# Reshaping a minibinder against a plant leucine-rich repeat protein

The target, from a Pentapetalae protein containing a plant-type leucine-rich repeat N-terminal domain: MNLTGTIPPHLGNLSFLVRLEFGNNSFHGTLPQELSRLRRLTRVSFANNIFVGTIPSWFGSLSKLQRMRLNGNQFSGSIPTAIFNLSALQGIDLSQGRS

The starting minibinder, 72 residues long: DEERERLLEGLDAFEEWLDQLEDKGAVADEARRTLRKVRERVEKGEDDQPAVLSVPYDEKGKRYRLRLQFLD

The predicted pose of the binder on its target:
Amino acid sequence: MNLTGTIPPHLGNLSFLVRLEFGNNSFHGTLPQELSRLRRLTRVSFANNIFVGTIPSWFGSLSKLQRMRLNGNQFSGSIPTAIFNLSALQGIDLSQGRS
Amino acid sequence: DEERERLLEGLDAFEEWLDQLEDKGAVADEARRTLRKVRERVEKGEDDQPAVLSVPYDEKGKRYRLRLQFLD
């Protein structure tokens, strides 16, 4: 049994979060911009869900991000240039979120 | 004070989200246990401990679990 639903915007209020690991579920909708408030994040995975929309450019504000996985979703459009400025990034997987 | 209010609002929204996700099982039980501890710390002004919010995949095909976990 896997989880479904959307990501709540007020999750962005939990400023103590350093990792978000939501992979291999059936979450849908878009990634809320409020997550850009989580400036301590070093790792995020939303891989293998049913997220839609464009890959958010606000990921570029997460300056401590070391790992980012968005593969296996239904993201569309180009990769935002802001993501290429993440100087701490060591691993990235955006496959299937792109055309 | 204002940041504490913002954190408490986030914890309320997170708890509501867990209720919406709950399928009458233990999927969110670990997260709820940690949520209570986090709320206690925030109310005491001890709110700077880092944490991980995850749904770890169990290799043996067991249930997915939602976790909120402090880093020691």
């Amino acid at each position: 049994m896997n989880l479904t639903g959307t990501i709540p915007p007020h999750l962005g209020n939990l400023s103590f979060l350093v990792r978000l690991e939501f992979g291999n579920n059936s979450f849908h909708g878009t990634l809320p911009q409020e997550l850009s408030r989580l400036r301590r994040l070093t790792r995020v995975s939303f891989a293998n869900n049913i997220f839609v929309g464009t890959i958010p450019s606000w990921f570029g504000s997460l300056s401590k991000l070391q790992r980012m996985r968005l593969n296996g979703n239904q993201f569309s459009g180009s990769i935002p240039t802001a993501i290429f400025n993440l100087s701490a990034l060591q691993g990235i997987d955006l496959s299937q979120g792109r055309s | 004070d204002e940041e504490r209010e913002r954190l408490l609002e986030g914890l309320d929204a997170f708890e509501e989200w867990l209720d919406q996700l709950e399928d009458k099982g233990a999927v969110a039980d670990e997260a709820r246990r940690t949520l209570r501890k986090v709320r206690e710390r925030v109310e005491k002004g001890e709110d700077d401990q880092p944490a991980v919010l995850s749904v770890p995949y169990d290799e043996k095909g067991k249930r997915y679990r939602l976790r909120l976990q402090f880093l020691d």

The site centres on a short target strand, Arg19 to Glu21, and a helical patch at target His10, Leu11 and Asn13. The surrounding target loops supply hydrophobic side chains, including Leu3, Leu14, Phe16, Val18, Phe22 and Phe27.

The binder lays its first helix across this surface, with Trp17 against target Pro8, Phe22 and Phe27. Its first strand pairs with the target backbone through Ala51, Leu53 and Val55. Below, residues belong to the binder unless identified as the target's. All structures and binding effects here are inferred by computation, not observed in experiments.

## 1. E9M+L21M+L68M

The predicted interaction between the target and the E9M+L21M+L68M variant suffers. Met21 on the first helix and Met68 on the second strand make firmer contact than the leucines did, but Met9 only grazes target His10. The binder shifts, and Ala51 loses its backbone hydrogen bond to target Phe16. The added packing apparently cannot offset these losses.

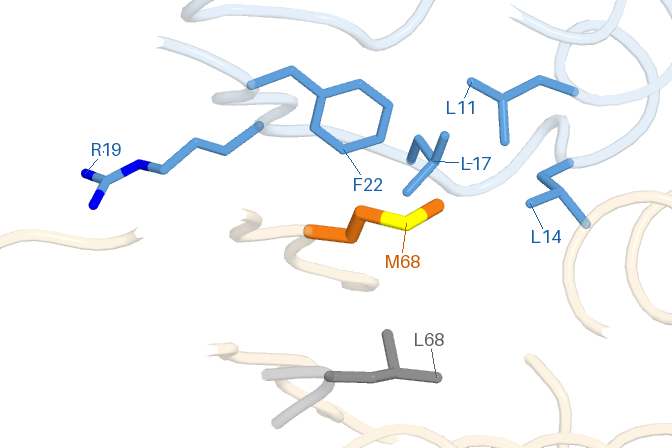
L68M near target Leu11, Leu14, Leu17, Arg19 and Phe22, with the old binder overlaid on the new pose (old side chain gray, new orange, target blue). Each close-up shows one of several predicted models, with close polar atoms joined by dashes; only those that persist from model to model count as bonds in the text.

## 2. L11Q

For L11Q, the predicted call is worse. Leu11, on the first helix, rests against target Leu14 and Phe16, whereas glutamine merely brushes the former. The pose moves and Val38 also leaves target Phe16. A polar amide is probably a poor partner for this greasy patch.

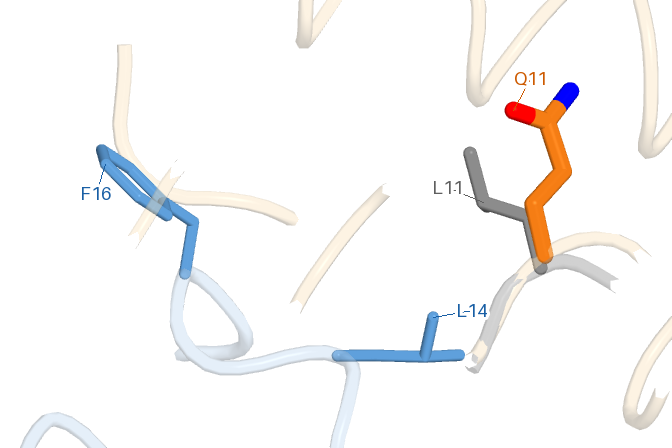
L11Q beside target Leu14 and Phe16.

## 3. V52P+L53K

Carrying V52P+L53K, the binder is expected to bind less readily. Both strand positions disengage, giving up the backbone bonds to target Arg19 and Glu21 and the packing against target Leu11, Leu20 and Phe22. Proline suits a strand poorly and lysine is costly to bury, so either could be responsible.

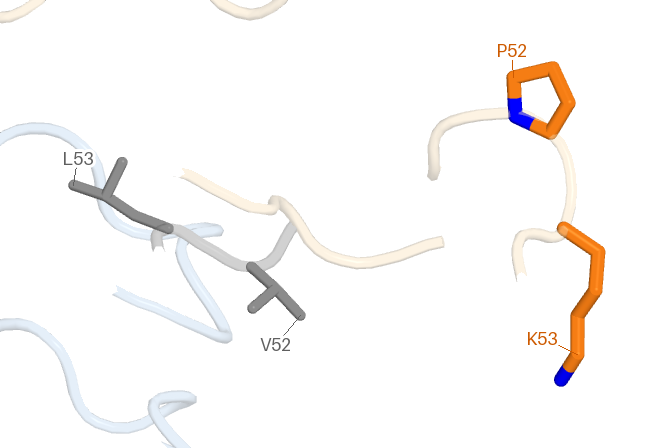
V52P and L53K, with the old binder overlaid on the new pose.

## 4. P50Y

Here P50Y is examined, and modelled binding is diminished. Pro50 sits against target Val18 just before the first strand. Tyrosine finds no lasting contact, and in the shifted pose Ala51 loses its backbone pairing. Proline's compact, rigid ring may help position the start of the strand.

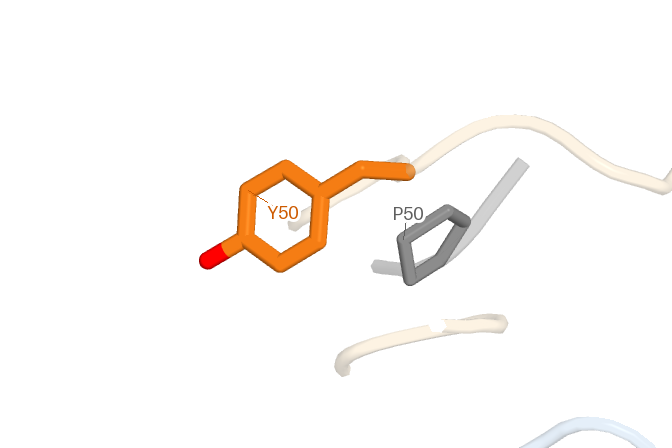
P50Y, with the old binder overlaid on the new pose.

## 5. R6N+L21F+A51G

The computed interaction with the R6N+L21F+A51G variant is essentially unaffected. Asn6 keeps the backbone-mediated bond to target Asn13, and Phe21 settles against target Leu3 and Thr4. Gly51, however, lets go of target Phe16 and Val18 as the pose changes. Gains and losses may cancel, and the starting design remains the incumbent.

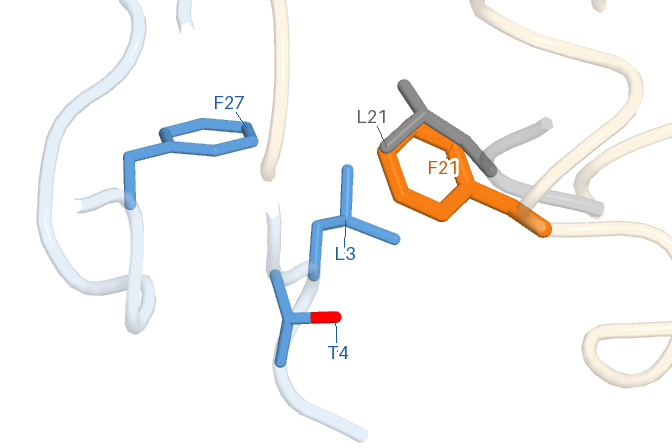
L21F beside target Leu3, Thr4 and Phe27.

## 6. R6L+E9I+L53W

The prediction for R6L+E9I+L53W is worse. Leu6 and Ile9 only skim target Asn13, replacing firmer contacts with the target's helical patch. Trp53 keeps neither the packing nor the backbone bonds of leucine. Its indole may be too large for that space, though the helix replacements could also contribute.

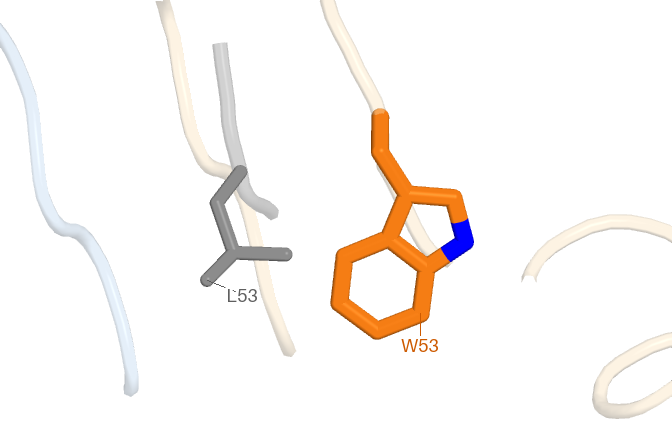
L53W, with the old binder overlaid on the new pose.

## 7. L11F+L21Q+P50T

With L11F+L21Q+P50T, the binder is predicted to bind less readily. Gln21 gains a hydrogen bond to the backbone of target Thr4, but Phe11 misses target Phe16 and Thr50 leaves target Val18. Ala51's pairing erodes again, consistent with a role for Pro50, although this round cannot isolate it.

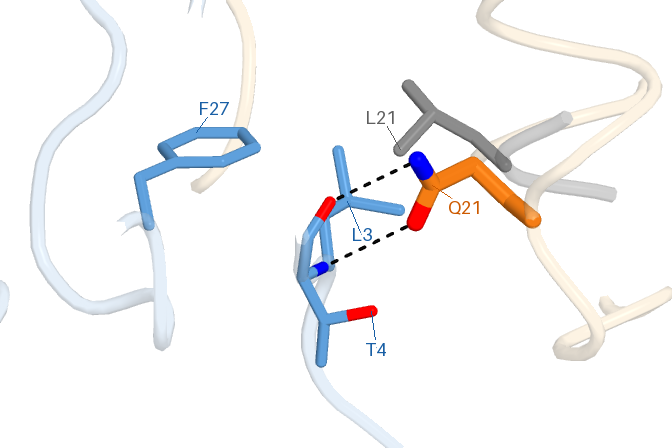
L21Q beside target Leu3, Thr4 and Phe27.

## 8. P56E

Here the replacement is P56E, and predicted binding is greatly enhanced. Neither residue holds a steady target contact. Elsewhere, Trp17 gains target Leu11 while Val55 loses target Leu3, which hardly explains so large an effect. Removing proline might relax the first strand, but that is conjecture. This variant becomes the incumbent.

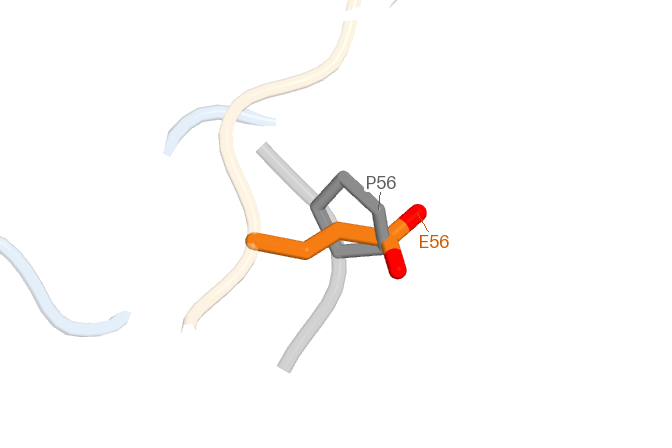
P56E, with no target residue close enough to draw.

## 9. Y64F+L68E

The modelled interaction with the Y64F+L68E variant suffers badly. On the second strand, Tyr64 hydrogen-bonds to target Asn2 and lies against target Asn2, Leu3 and Asn25; phenylalanine retains only the leucine contact. Glu68 gives up a light touch on target Phe16 and Leu17, the first helix loses hydrophobic contacts, and Glu56 approaches the like charge of target Glu21. The missing hydroxyl and the new carboxylate are both plausible causes.

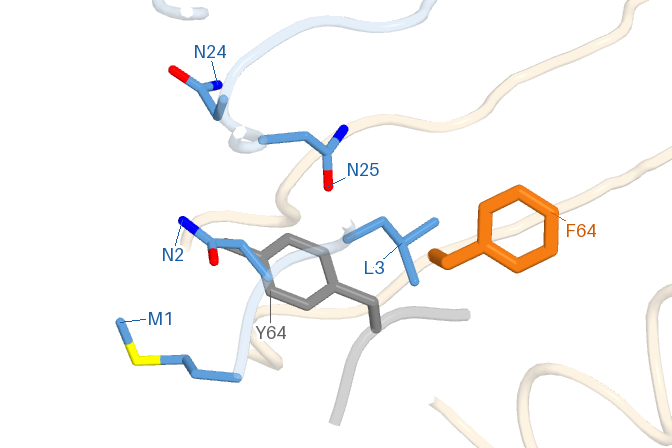
Y64F among target Met1, Asn2, Leu3, Asn24 and Asn25.

## 10. K24Q+Y64Q

For K24Q+Y64Q, the computed call is better. Gln24, late in the first helix, preserves lysine's hydrogen bond to the backbone of target Thr4 and adds packing against target Leu3 and Thr4. Gln64 stays on target Leu3 and bonds to the backbone of target Met1 instead of to target Asn2. Neutral amides seem to suit this loop's accessible backbone. Although Trp17 loses its bond to target Thr6, both replacements are carried forward.

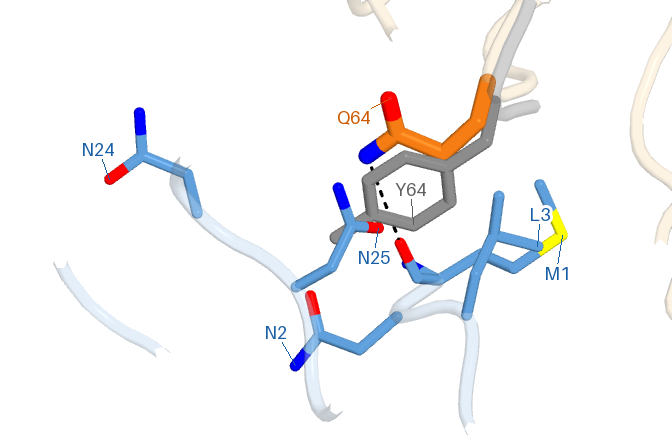
Y64Q among target Met1, Asn2, Leu3, Asn24 and Asn25.

## 11. V52I

Carrying V52I, the binder is expected to bind much as before. Isoleucine leans on target Arg19 just as valine does, and its extra carbon finds no new partner. The incumbent keeps valine.

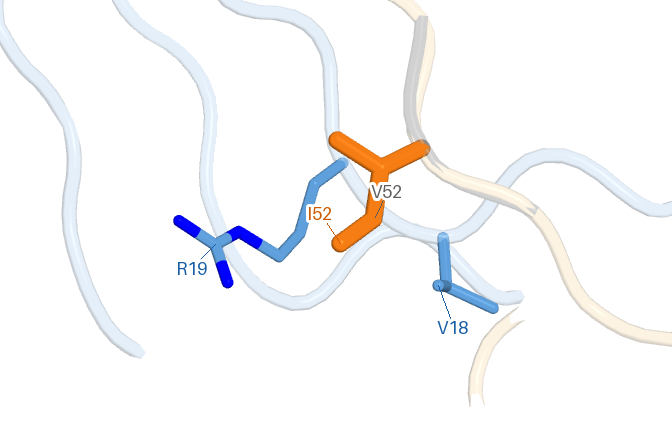
V52I beside target Val18 and Arg19.

## 12. F14L+D47T+L53I

This round examines F14L+D47T+L53I, and computed binding is diminished. Leu14 still reaches target Leu11 and Leu14, and Thr47, in the loop, just grazes target Phe16. The conspicuous loss is at position 53, where both hydrophobic packing and backbone pairing disappear. That probably accounts for the decline, but which replacement causes it is unclear.

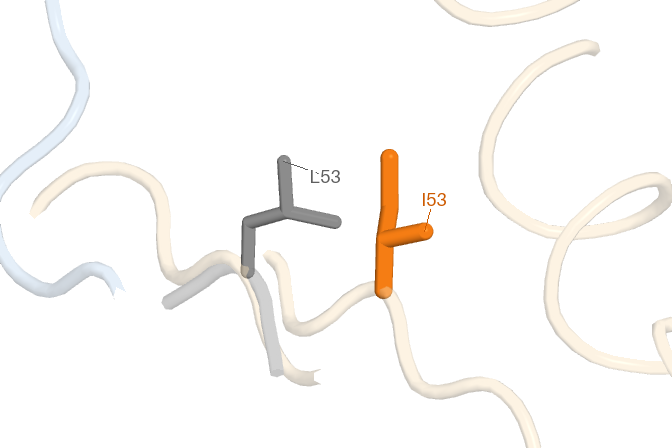
L53I, with the old binder overlaid on the new pose.

## 13. Q24L+L71Q

The predicted interaction with the Q24L+L71Q variant suffers severely. Leu24 still meets target Leu3, but its side chain cannot hydrogen-bond to target Thr4. Leu21, Ala26 and Gln64 all lose their hold on target Leu3. Meanwhile Gln71 only brushes target Val18, where leucine sat firmly. Both swaps appear to mismatch their surroundings.

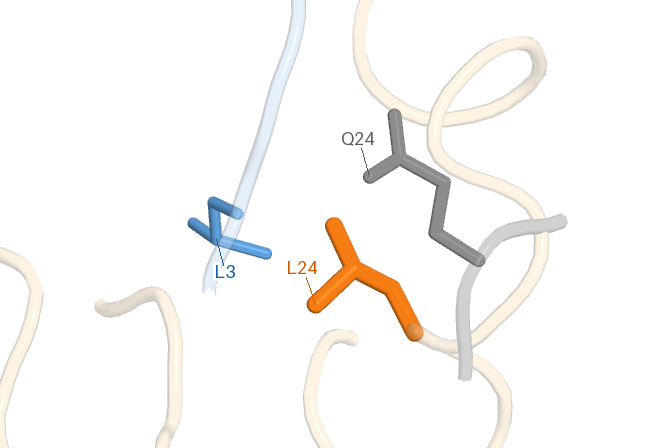
Q24L beside target Leu3, with the old binder overlaid on the new pose.

## 14. Q24D+S54E

The prediction for Q24D+S54E is far worse. Glu54 gains a salt bridge to target Arg19, but also lies against target Glu21, as serine did. Asp24 abandons target Leu3 and Thr4, plausibly because it is shorter than glutamine and its carboxylate cannot donate a hydrogen bond. The new salt bridge does not rescue the pair.

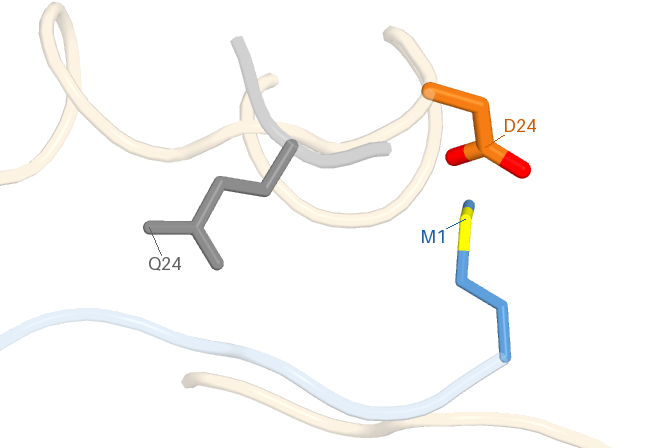
Q24D near target Met1, with the old binder overlaid on the new pose.

## 15. V38Q

With V38Q, the binder is predicted to bind about as readily as before. Glutamine maintains the second helix's contact with target Phe16. Asp48 gains a salt bridge to target Arg40, while Pro50 slips off target Val18. The position seems tolerant, and the incumbent stands.

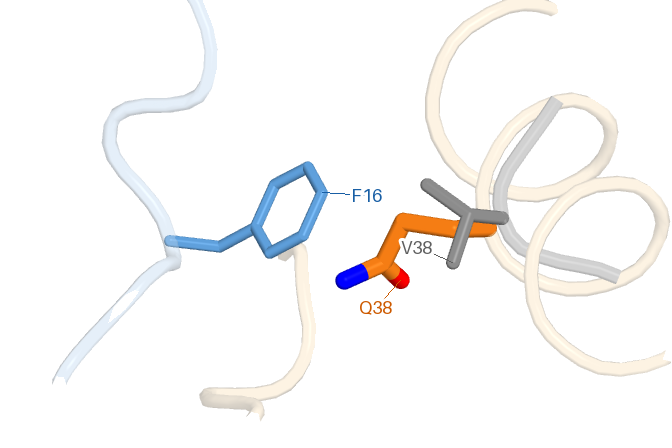
V38Q beside target Phe16.

## 16. D48Q+Q49R+L53I

Here D48Q+Q49R+L53I is examined, and modelled binding is enhanced. In the loop, Gln48 rests on target Phe16 and Arg49 skims it, like their predecessors. Ile53 loses target Leu11 but holds target Leu17, Leu20 and Phe22 along with the backbone pairing, so its disengagement in round 12 seems to depend on context. Trp17 regains its bond to target Thr6. The contacts single out no cause, and all three replacements enter the incumbent.

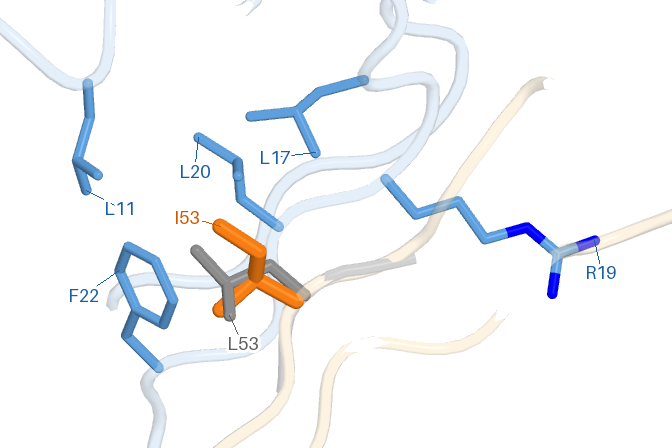
L53I among target Leu11, Leu17, Arg19, Leu20 and Phe22.

## 17. F14W

The computed interaction with the F14W variant suffers greatly. Phe14 sits against target Leu11, whereas tryptophan meets target Leu14 instead. Further along the helix, Trp17 loses target Leu11 and Leu21 loses target Phe27. The larger ring probably disturbs how this helical face seats, and the incumbent is retained.

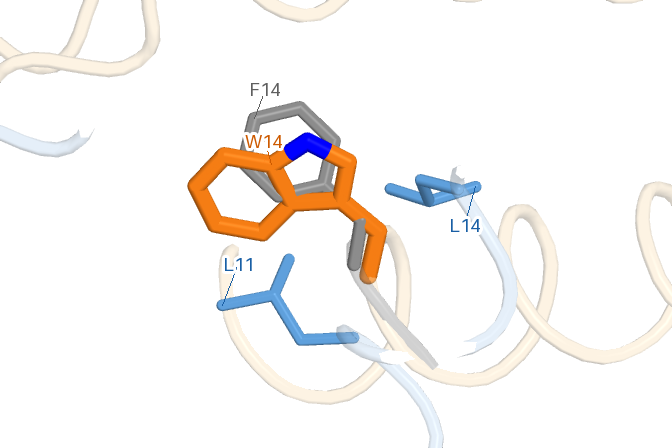
F14W beside target Leu11 and Leu14.

## The resulting design

The best design carries K24Q+D48Q+Q49R+L53I+P56E+Y64Q: DEERERLLEGLDAFEEWLDQLEDQGAVADEARRTLRKVRERVEKGEDQRPAVISVEYDEKGKRQRLRLQFLD

It is predicted to bind far better than the starting design, and its interface is modelled with confidence.

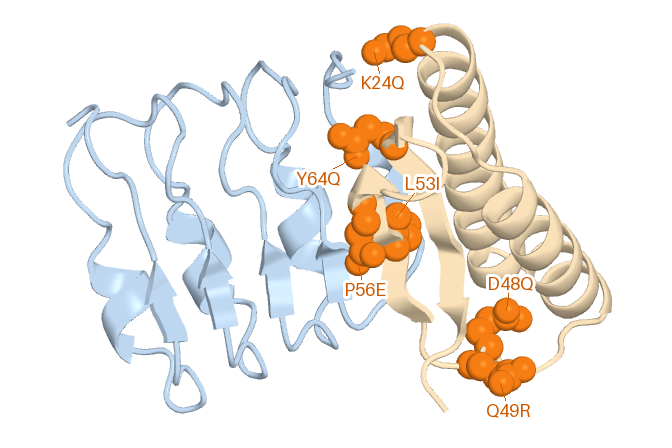
The final complex, with the target pale blue, the binder pale orange and side chains that differ from the start as orange spheres.

## What this target wants

The predictions favor an intact strand pairing, in which the backbones of Ala51, Ile53 and Val55 bond to target Phe16, Val18, Arg19 and Glu21. Proline is the preferred lead-in at position 50, and valine or isoleucine serves at 52. Position 53 suits leucine or, in some contexts, isoleucine; variants with lysine or tryptophan there lose the pairing. At 56, glutamate is strongly favored over proline despite making no steady contact.

On the first helix, they favor a well-fitted hydrophobic face: Leu11 against target Leu14, Phe14 against target Leu11, and Trp17 spanning target Ile7, Pro8, Leu11, Phe22 and Phe27. Trp17 is never replaced, so its importance is inferred from contacts alone. Glutamine at 11 and tryptophan at 14 each weaken predicted binding.

Near the target's N-terminus, the predictions favor side chains at 24 and 64 that can both hydrogen-bond and lie against target Leu3, with glutamine at each the best combination tried. That evidence comes from combined replacements, as does the caution against leucine or aspartate at 24, phenylalanine at 64, and polar substitutes for Leu68 and Leu71. Above all, they favor preserving the backbone bonds and the helix's packing over gaining a local contact at their expense.